# Fitting an antibody to an ABM domain, side chain by side chain

The surface this antibody covers is a patchwork of helices and loops, where acidic side chains sit among exposed proline, leucine and isoleucine residues. It belongs to an ABM domain-containing protein from Chloroflexota.

Target sequence: MFYAINGIKLKPGVREEFVRLLEANARGASNEPGCISFNVIQDNSNPDVLWFIEAYEQEKDFEDHQQTLHFKEWHPHFNRMIEEFIPNADVMGYPIYPPASGWSENT

The binder is an antibody Fv, a pair of heavy and light variable domains whose CDR loops make most of the contacts.

Starting design: VH: EVQLVESGGGLIQPGGSLRLSCAASGLTLRSSVMSWVRQAPGKGLEWVSVLFRNGNTHYAGSVKGRFTISRDNSKNTLYLQMNSLRAEDTAVYYCARLASFWSFLVWGQGTTVTVSS VL: DIQMTQSPSSLSASVGDRVTITCRASQSIYKYLNWYQQKPGKAPKLLIYAASKLESGVPSRFSGSGSGTDFTLTISSLQPEDFATYYCQQGYDTEGLTFGPGTKVDIK

Here is the predicted structure of the unmutated complex.
Amino acid sequence: MFYAINGIKLKPGVREEFVRLLEANARGASNEPGCISFNVIQDNSNPDVLWFIEAYEQEKDFEDHQQTLHFKEWHPHFNRMIEEFIPNADVMGYPIYPPASGWSENT
Amino acid sequence: EVQLVESGGGLIQPGGSLRLSCAASGLTLRSSVMSWVRQAPGKGLEWVSVLFRNGNTHYAGSVKGRFTISRDNSKNTLYLQMNSLRAEDTAVYYCARLASFWSFLVWGQGTTVTVSS
Amino acid sequence: DIQMTQSPSSLSASVGDRVTITCRASQSIYKYLNWYQQKPGKAPKLLIYAASKLESGVPSRFSGSGSGTDFTLTISSLQPEDFATYYCQQGYDTEGLTFGPGTKVDIK
Repeated sequence: MFYAINGIKLKPGVREEFVRLLEANARGASNEPGCISFNVIQDNSNPDVLWFIEAYEQEKDFEDHQQTLHFKEWHPHFNRMIEEFIPNADVMGYPIYPPASGWSENT
Repeated sequence: EVQLVESGGGLIQPGGSLRLSCAASGLTLRSSVMSWVRQAPGKGLEWVSVLFRNGNTHYAGSVKGRFTISRDNSKNTLYLQMNSLRAEDTAVYYCARLASFWSFLVWGQGTTVTVSS
Repeated sequence: DIQMTQSPSSLSASVGDRVTITCRASQSIYKYLNWYQQKPGKAPKLLIYAASKLESGVPSRFSGSGSGTDFTLTISSLQPEDFATYYCQQGYDTEGLTFGPGTKVDIK
């Protein structure tokens, strides 16, 4: 399992539009066979700061996500609406705890 | 090593039922998008059904209402319940795991179903 | 359902030849087109995904191109082990993942 975590700050006044456009990409990502989860969290202290927490089966599945139609339709809107990436908060890696079996569970 | 092994094929009369199994090793079916694909003798590949990670299922029109895809996460095994079998269901049945761009990356070796009177 | 067609249905070529196989979808599938090789008595093997991305372990003589409705699989220099049937498959309609009818490649 491979995680990609990053934070962004939105330009003033665009948050509702950004979240609406994000929904299509998030739905597309969630349906990808290689995407385990796709989560976006609003920062509790600044509503214009959003955190993306994405999990994939392998690193190549994250790279492939960026080549999908739903990502390519989304990405230009992402670029025009963000003010900046949160500095030093772009993380990629692998889970240590809980063990991999505890990160994805279907019954 | 990732492996899919089909079983449960055989000779059956029209109108009969069979359940195919696909035992997985080296991958967890609970977190996988899985599919059945069949190939009639001397013919091409025909998609049969898909089971999404969240449990949603879809079927080819030719089998809808007669076939049911399911899984048992505790046994790491995929199933295809085939009812009201017809001669045109005669094929090799493969189970497969889907990957990026909904490609069929991992395939079993297949199990043969023959529907004949 | 999205209908997939392939051309030619069969061909014969010599070792070293450049072989081109085409696939057409009945509607735009963007780049959601995958290619498979199948040898007699064996399960299919993924060669190309997303129209042009080479799967790991597949020789570089295989390449794919196209988008929308028209796609091409190319073998730049046919080898004896490339004698097989080749299938395209669309992954755009995830509720109906249809295959093309196949192209049989014989070595003369």

Residues are numbered sequentially along each chain. Each round alters the running best, initially the starting design, and changes carry forward only if the design improves. All structures and outcomes here are computed predictions, untested by experiment.

## Round 1: light Tyr30

Does changing light tyrosine 30 to leucine compromise recognition of the target? Yes, predicted recognition is severely compromised. This CDR-L1 tyrosine rests against target Leu69, and with leucine the antibody has no reliable modelled placement. Leucine is hydrophobic too, so the ring's reach or flat shape may be what matters.

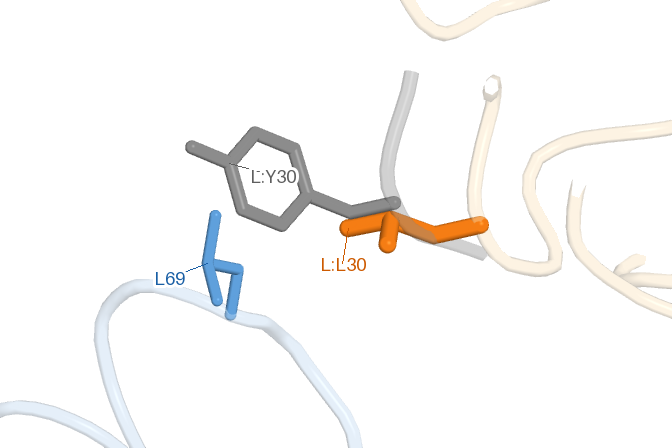
Light tyrosine 30 (gray) to leucine (orange), beside target Leu69 (blue). Each close-up shows one of several predicted models, with close polar atoms joined by dashes; a bond that most other predictions lack is treated as absent in the text.

## Round 2: heavy Phe101 and light Lys53

Compared with the running best, does changing heavy phenylalanine 101 to serine and light lysine 53 to asparagine improve binding? No, predicted binding declines sharply. The CDR-H3 phenylalanine lies across target Asp64, Gln67 and Thr68, while the CDR-L2 lysine touches Gln67. Shortening both plausibly uncovers this patch, but the variant's position is uncertain and neither change can be blamed alone.

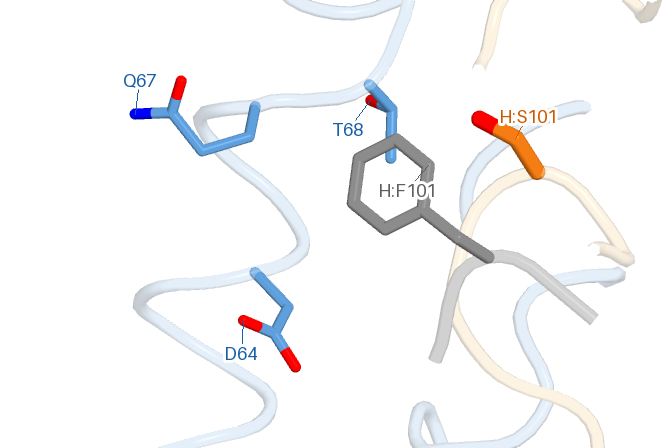
Heavy phenylalanine 101 to serine, with target Asp64, Gln67 and Thr68.

## Round 3: light Lys53

Is changing light lysine 53 to arginine bad news for binding? Yes, predicted binding suffers badly. Lysine leans on target Gln67, whereas arginine yields no convincing complex despite keeping the positive charge. Its broader tip may fit poorly, though the contacts do not explain so large a loss.

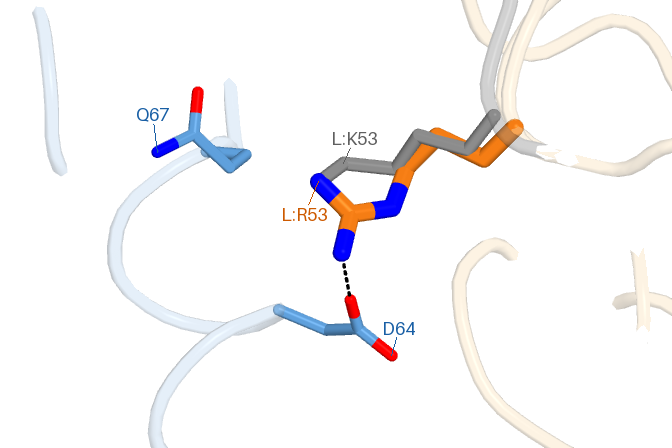
Light lysine 53 to arginine, with target Asp64 and Gln67.

## Round 4: heavy Arg53

Is changing heavy arginine 53 to valine expected to improve, impair or maintain binding? It is expected to impair it greatly. From CDR-H2, arginine hydrogen-bonds to the backbone of target Pro33 and Cys35. Valine's short, nonpolar side chain cannot make those bonds, which may be why no clear binding arrangement emerges.

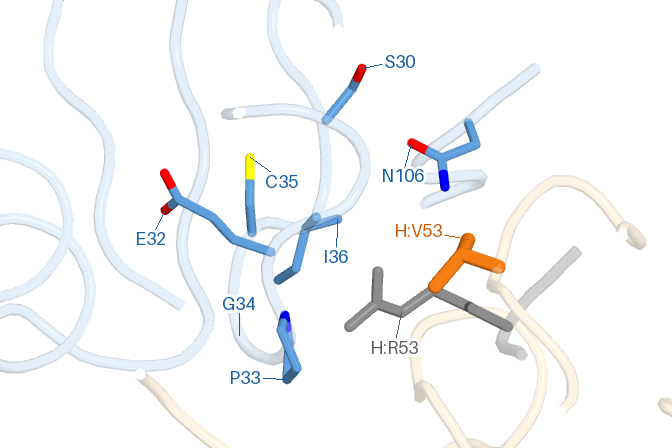
Heavy arginine 53 to valine, with target residues including Pro33, Cys35 and Ile36.

## Round 5: heavy Arg53 and Phe101

If heavy arginine 53 goes to serine and heavy phenylalanine 101 to tyrosine, does binding go down? Yes, predicted binding drops steeply, and the docking becomes uncertain. Serine is probably too short to reproduce arginine's bonds to the target backbone. Tyrosine adds a hydroxyl to the ring that covers target Asp64, Gln67 and Thr68, but its separate effect is unknown.

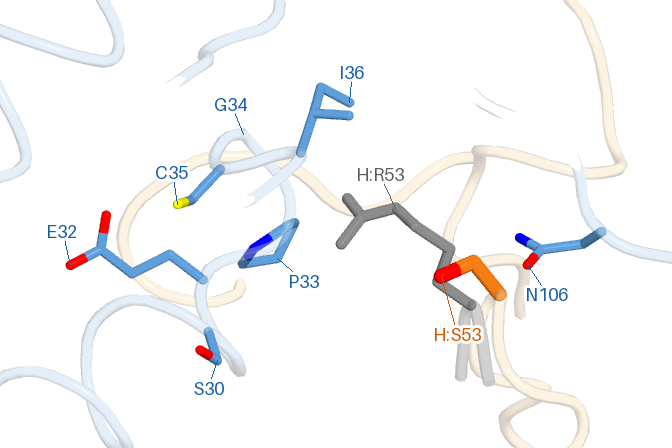
Heavy arginine 53 to serine, overlaid on the earlier pose near target Pro33, Cys35 and Ile36.

## Round 6: heavy Arg97 and light Tyr32

Would changing heavy arginine 97 to isoleucine and light tyrosine 32 to arginine make the binder better? Probably not; it looks far worse, with no dependable fit. Heavy Arg97 in CDR-H3 forms a salt bridge with target Glu57, and light Tyr32 in CDR-L1 hydrogen-bonds to the backbone of target Leu69. Losing either interaction could contribute.

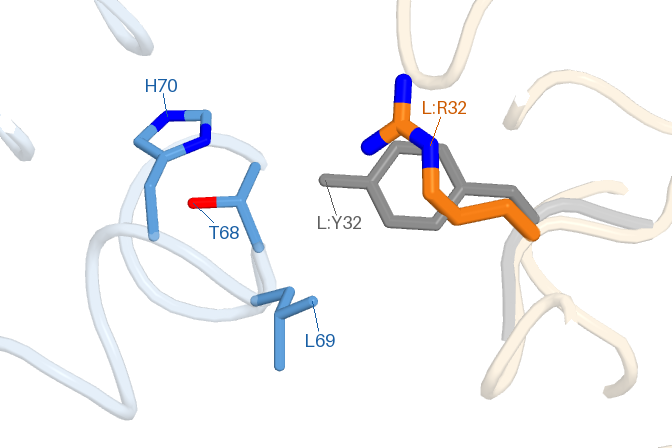
Light tyrosine 32 to arginine, overlaid on the earlier pose near target Thr68, Leu69 and His70.

## Round 7: heavy Val33

Does changing heavy valine 33 to tryptophan compromise recognition? Yes, predicted recognition weakens. This CDR-H1 valine touches target Pro33, and tryptophan keeps that contact while reaching target Asn31.

Elsewhere, heavy Trp102 loses its own contact with Asn31, and heavy Arg53 trades a backbone bond at target Pro33 for one at Ile36. Light Tyr32 gains packing against target Leu69, but light Glu55 loses its salt bridge to target Lys60. The bulky ring seems to shift the interface at a net cost.

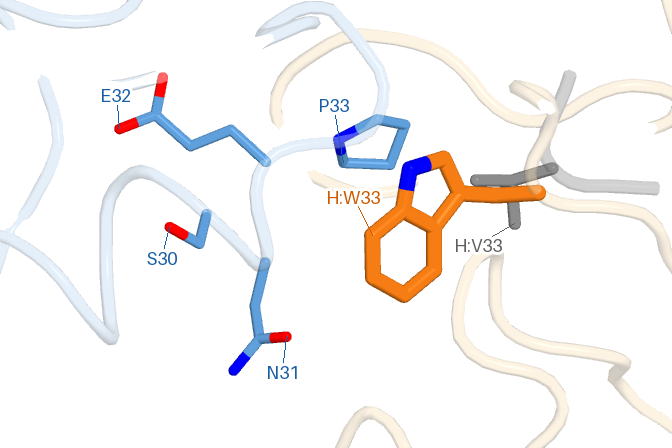
Heavy valine 33 to tryptophan, with target Ser30 through Pro33.

## Round 8: heavy Arg97 and Trp102

Against the running best, does changing heavy arginine 97 to asparagine and heavy tryptophan 102 to isoleucine improve binding? No, computed binding declines greatly, and the antibody cannot be placed with confidence. CDR-H3 gives up both the charge that pairs with target Glu57 and the broad ring over target Asn31 and Pro33. Either loss could matter.

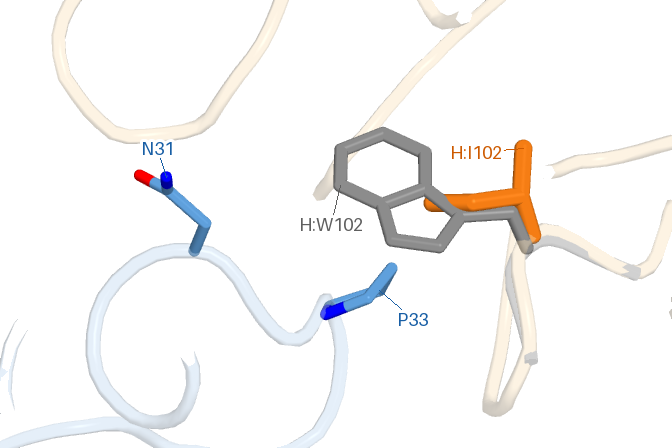
Heavy tryptophan 102 to isoleucine, overlaid on the earlier pose near target Asn31 and Pro33.

## Round 9: light Tyr49

Is changing light tyrosine 49 to arginine bad news? Yes, predicted binding suffers heavily, leaving no trustworthy pose. This framework tyrosine both presses against target Asp64 and hydrogen-bonds to it. Arginine might seem a natural partner for aspartate, but it lacks the ring and may be repelled by nearby target Lys60.

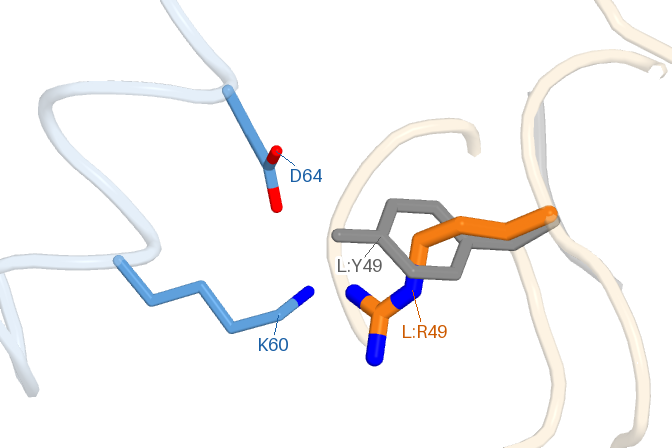
Light tyrosine 49 to arginine, with target Lys60 and Asp64.

## Round 10: heavy Arg30

Does changing heavy arginine 30 to lysine improve, impair or maintain binding? It is predicted to roughly maintain it. The CDR-H1 arginine lies against target Glu105 and Asn106. Lysine gives up Asn106 but keeps Glu105 and hydrogen-bonds to its backbone, apparently an even trade. Arginine stays.

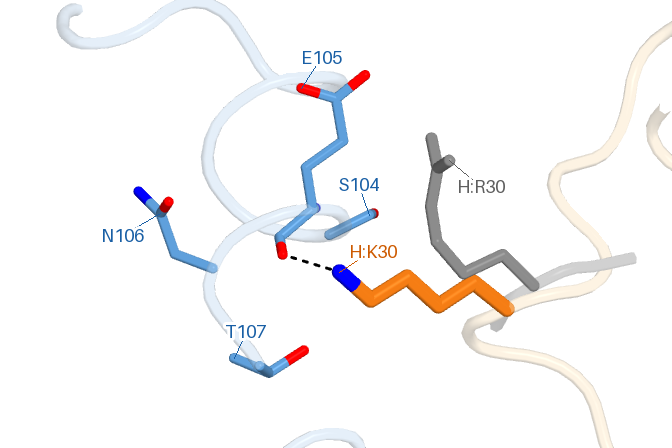
Heavy arginine 30 to lysine, with target Ser104 through Thr107.

## Round 11: heavy Leu29

If heavy leucine 29 goes to serine, does binding go down? No, predicted binding goes up, and serine joins the running best. Leucine makes no consistent target contact, while serine nestles against target Ile36. Its neighbours gain hydrogen bonds too: heavy Thr28 reaches target Glu57, and heavy Arg30 bonds to the backbone of target Ser101 and, through its own backbone, to Glu105. The smaller residue may let CDR-H1 settle closer.

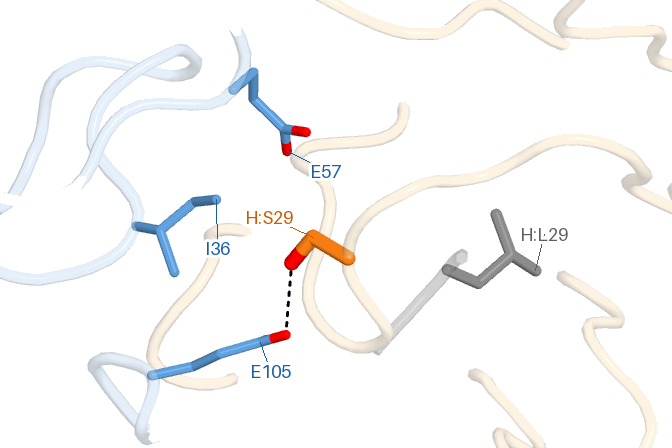
Heavy leucine 29 to serine near target Ile36, Glu57 and Glu105, with the old binder overlaid on the new pose.

## Round 12: heavy Ser29

Would changing heavy serine 29 to phenylalanine make the binder better? Probably not; it looks worse. The contact with target Ile36 disappears, along with the bonds just gained by heavy Thr28 and Arg30, although heavy Arg53 picks up one to the backbone of target Glu32. This supports the idea that bulk here hinders the loop's approach.

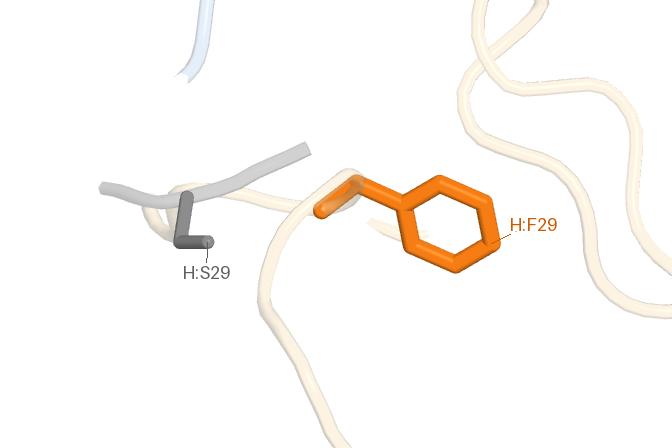
Heavy serine 29 to phenylalanine, with the old binder overlaid on the new pose.

## Round 13: heavy Arg53

Does changing heavy arginine 53 to leucine compromise recognition? Yes, modelled recognition deteriorates sharply, with no credible complex. By now, arginine supplements its backbone bonds with a salt bridge to target Glu57 and packing against Cys35, Ile36 and Asn106. Leucine offers only packing, which suggests the polar tip is important.

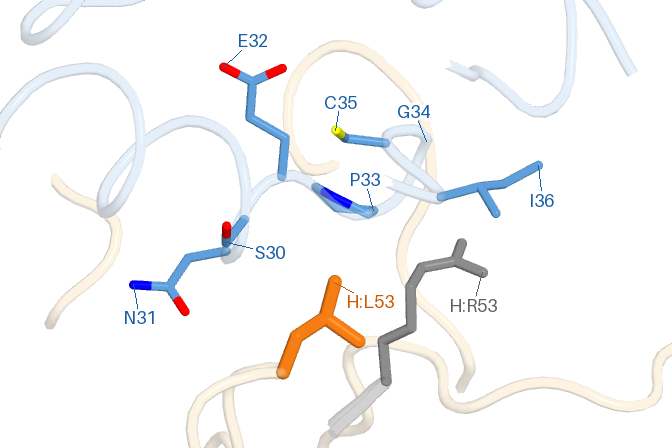
Heavy arginine 53 to leucine, with target Ser30 through Ile36.

## Round 14: heavy Leu98 and light Thr94

Compared with the running best, does changing heavy leucine 98 to proline and light threonine 94 to aspartate improve binding? Yes, predicted binding improves, and both changes carry forward. Proline keeps leucine's contact with target Pro33, and light Tyr49 gains packing against target Lys60. Light position 94, in CDR-L3, has no lasting target contact before or after. Proline may stiffen CDR-H3, but the contacts explain little and the credit cannot be divided.

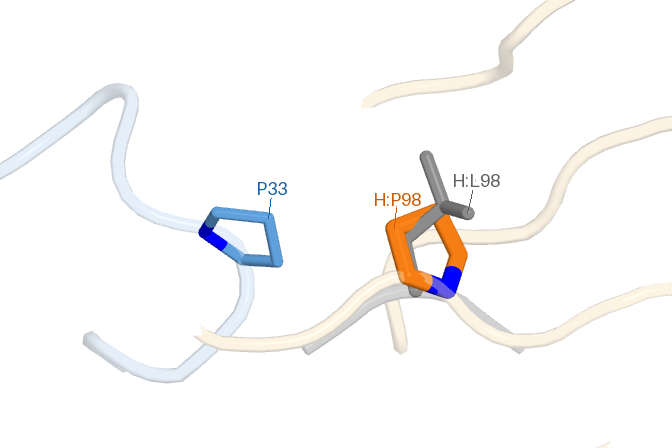
Heavy leucine 98 to proline, with target Pro33.

## Round 15: light Tyr32 and Tyr49

Is changing both light tyrosine 32 and light tyrosine 49 to phenylalanine bad news? Yes, predicted binding suffers greatly, and the antibody's placement becomes unreliable. Both rings remain, but their hydroxyls go. Tyr32 hydrogen-bonds to the backbone of target Leu69, and Tyr49 now bonds to target Lys60 and Asp64, so at least one hydroxyl appears important.

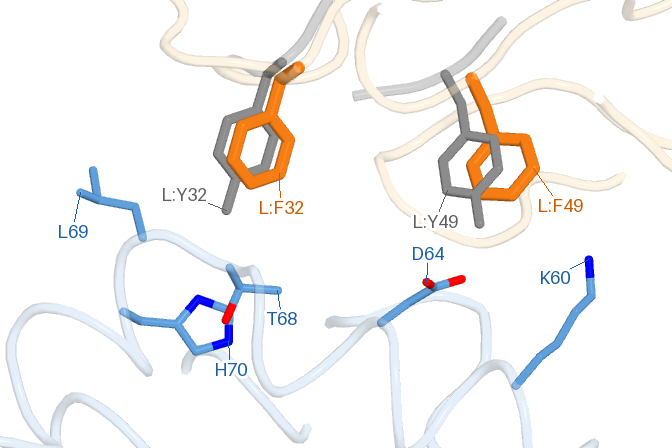
Light tyrosines 32 and 49 to phenylalanine, with target Lys60, Asp64 and Thr68 through His70.

## Round 16: heavy Phe52

Is changing heavy phenylalanine 52 to lysine expected to improve, impair or maintain binding? It is expected to improve it, and lysine is kept. The CDR-H2 ring rests on target Asn31, whereas lysine hydrogen-bonds to it. Asn31 also gains packing from heavy Trp102 and a hydrogen bond from light Asp94. Polar partners seem to suit this asparagine enough to outweigh a lost bond between heavy Thr28 and target Glu57.

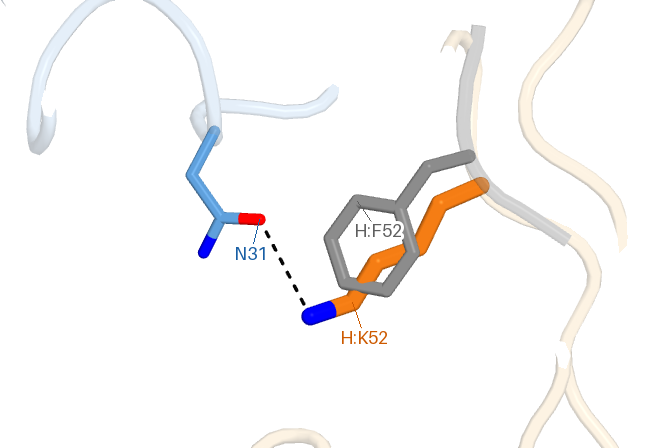
Heavy phenylalanine 52 to lysine, with target Asn31.

## What this target wants from a binder

The best design overall combines heavy Ser29, Lys52 and Pro98 with light Asp94, and is predicted to be far better than the start.

Final design: VH: EVQLVESGGGLIQPGGSLRLSCAASGLTSRSSVMSWVRQAPGKGLEWVSVLKRNGNTHYAGSVKGRFTISRDNSKNTLYLQMNSLRAEDTAVYYCARPASFWSFLVWGQGTTVTVSS VL: DIQMTQSPSSLSASVGDRVTITCRASQSIYKYLNWYQQKPGKAPKLLIYAASKLESGVPSRFSGSGSGTDFTLTISSLQPEDFATYYCQQGYDDEGLTFGPGTKVDIK

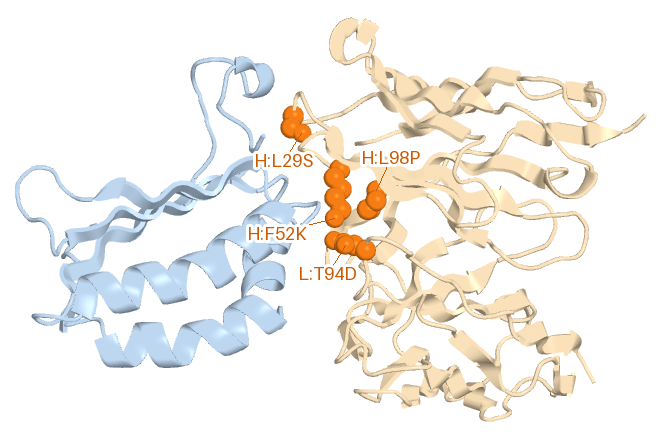
The final complex, with the target pale blue, the binder pale orange and side chains that differ from the start as orange spheres.

On the heavy chain, the predictions favor long, positive side chains facing target Glu57 and Glu105: arginine at 53, which also grips the target backbone, probably arginine at 97, and arginine or lysine at 30. They favor small serine at heavy 29 beside target Ile36, compact heavy Val33 and Pro98 against target Pro33, and polar heavy Lys52 and light Asp94 around target Asn31.

Aromatic rings carry much of the rest. Light Tyr30 and Tyr32 meet target Leu69, light Tyr49 and heavy Phe101 meet target Asp64, and heavy Trp102 covers target Asn31 and Pro33. The evidence is less direct for heavy 97, 98, 101 and 102 and light 32 and 94, which change only in pairs.

The predictions argue against bulky residues at heavy 29 or 33, nonpolar ones at heavy 53, leucine at light 30, arginine at light 49 or 53, and stripping the hydroxyls from light Tyr32 and Tyr49 together.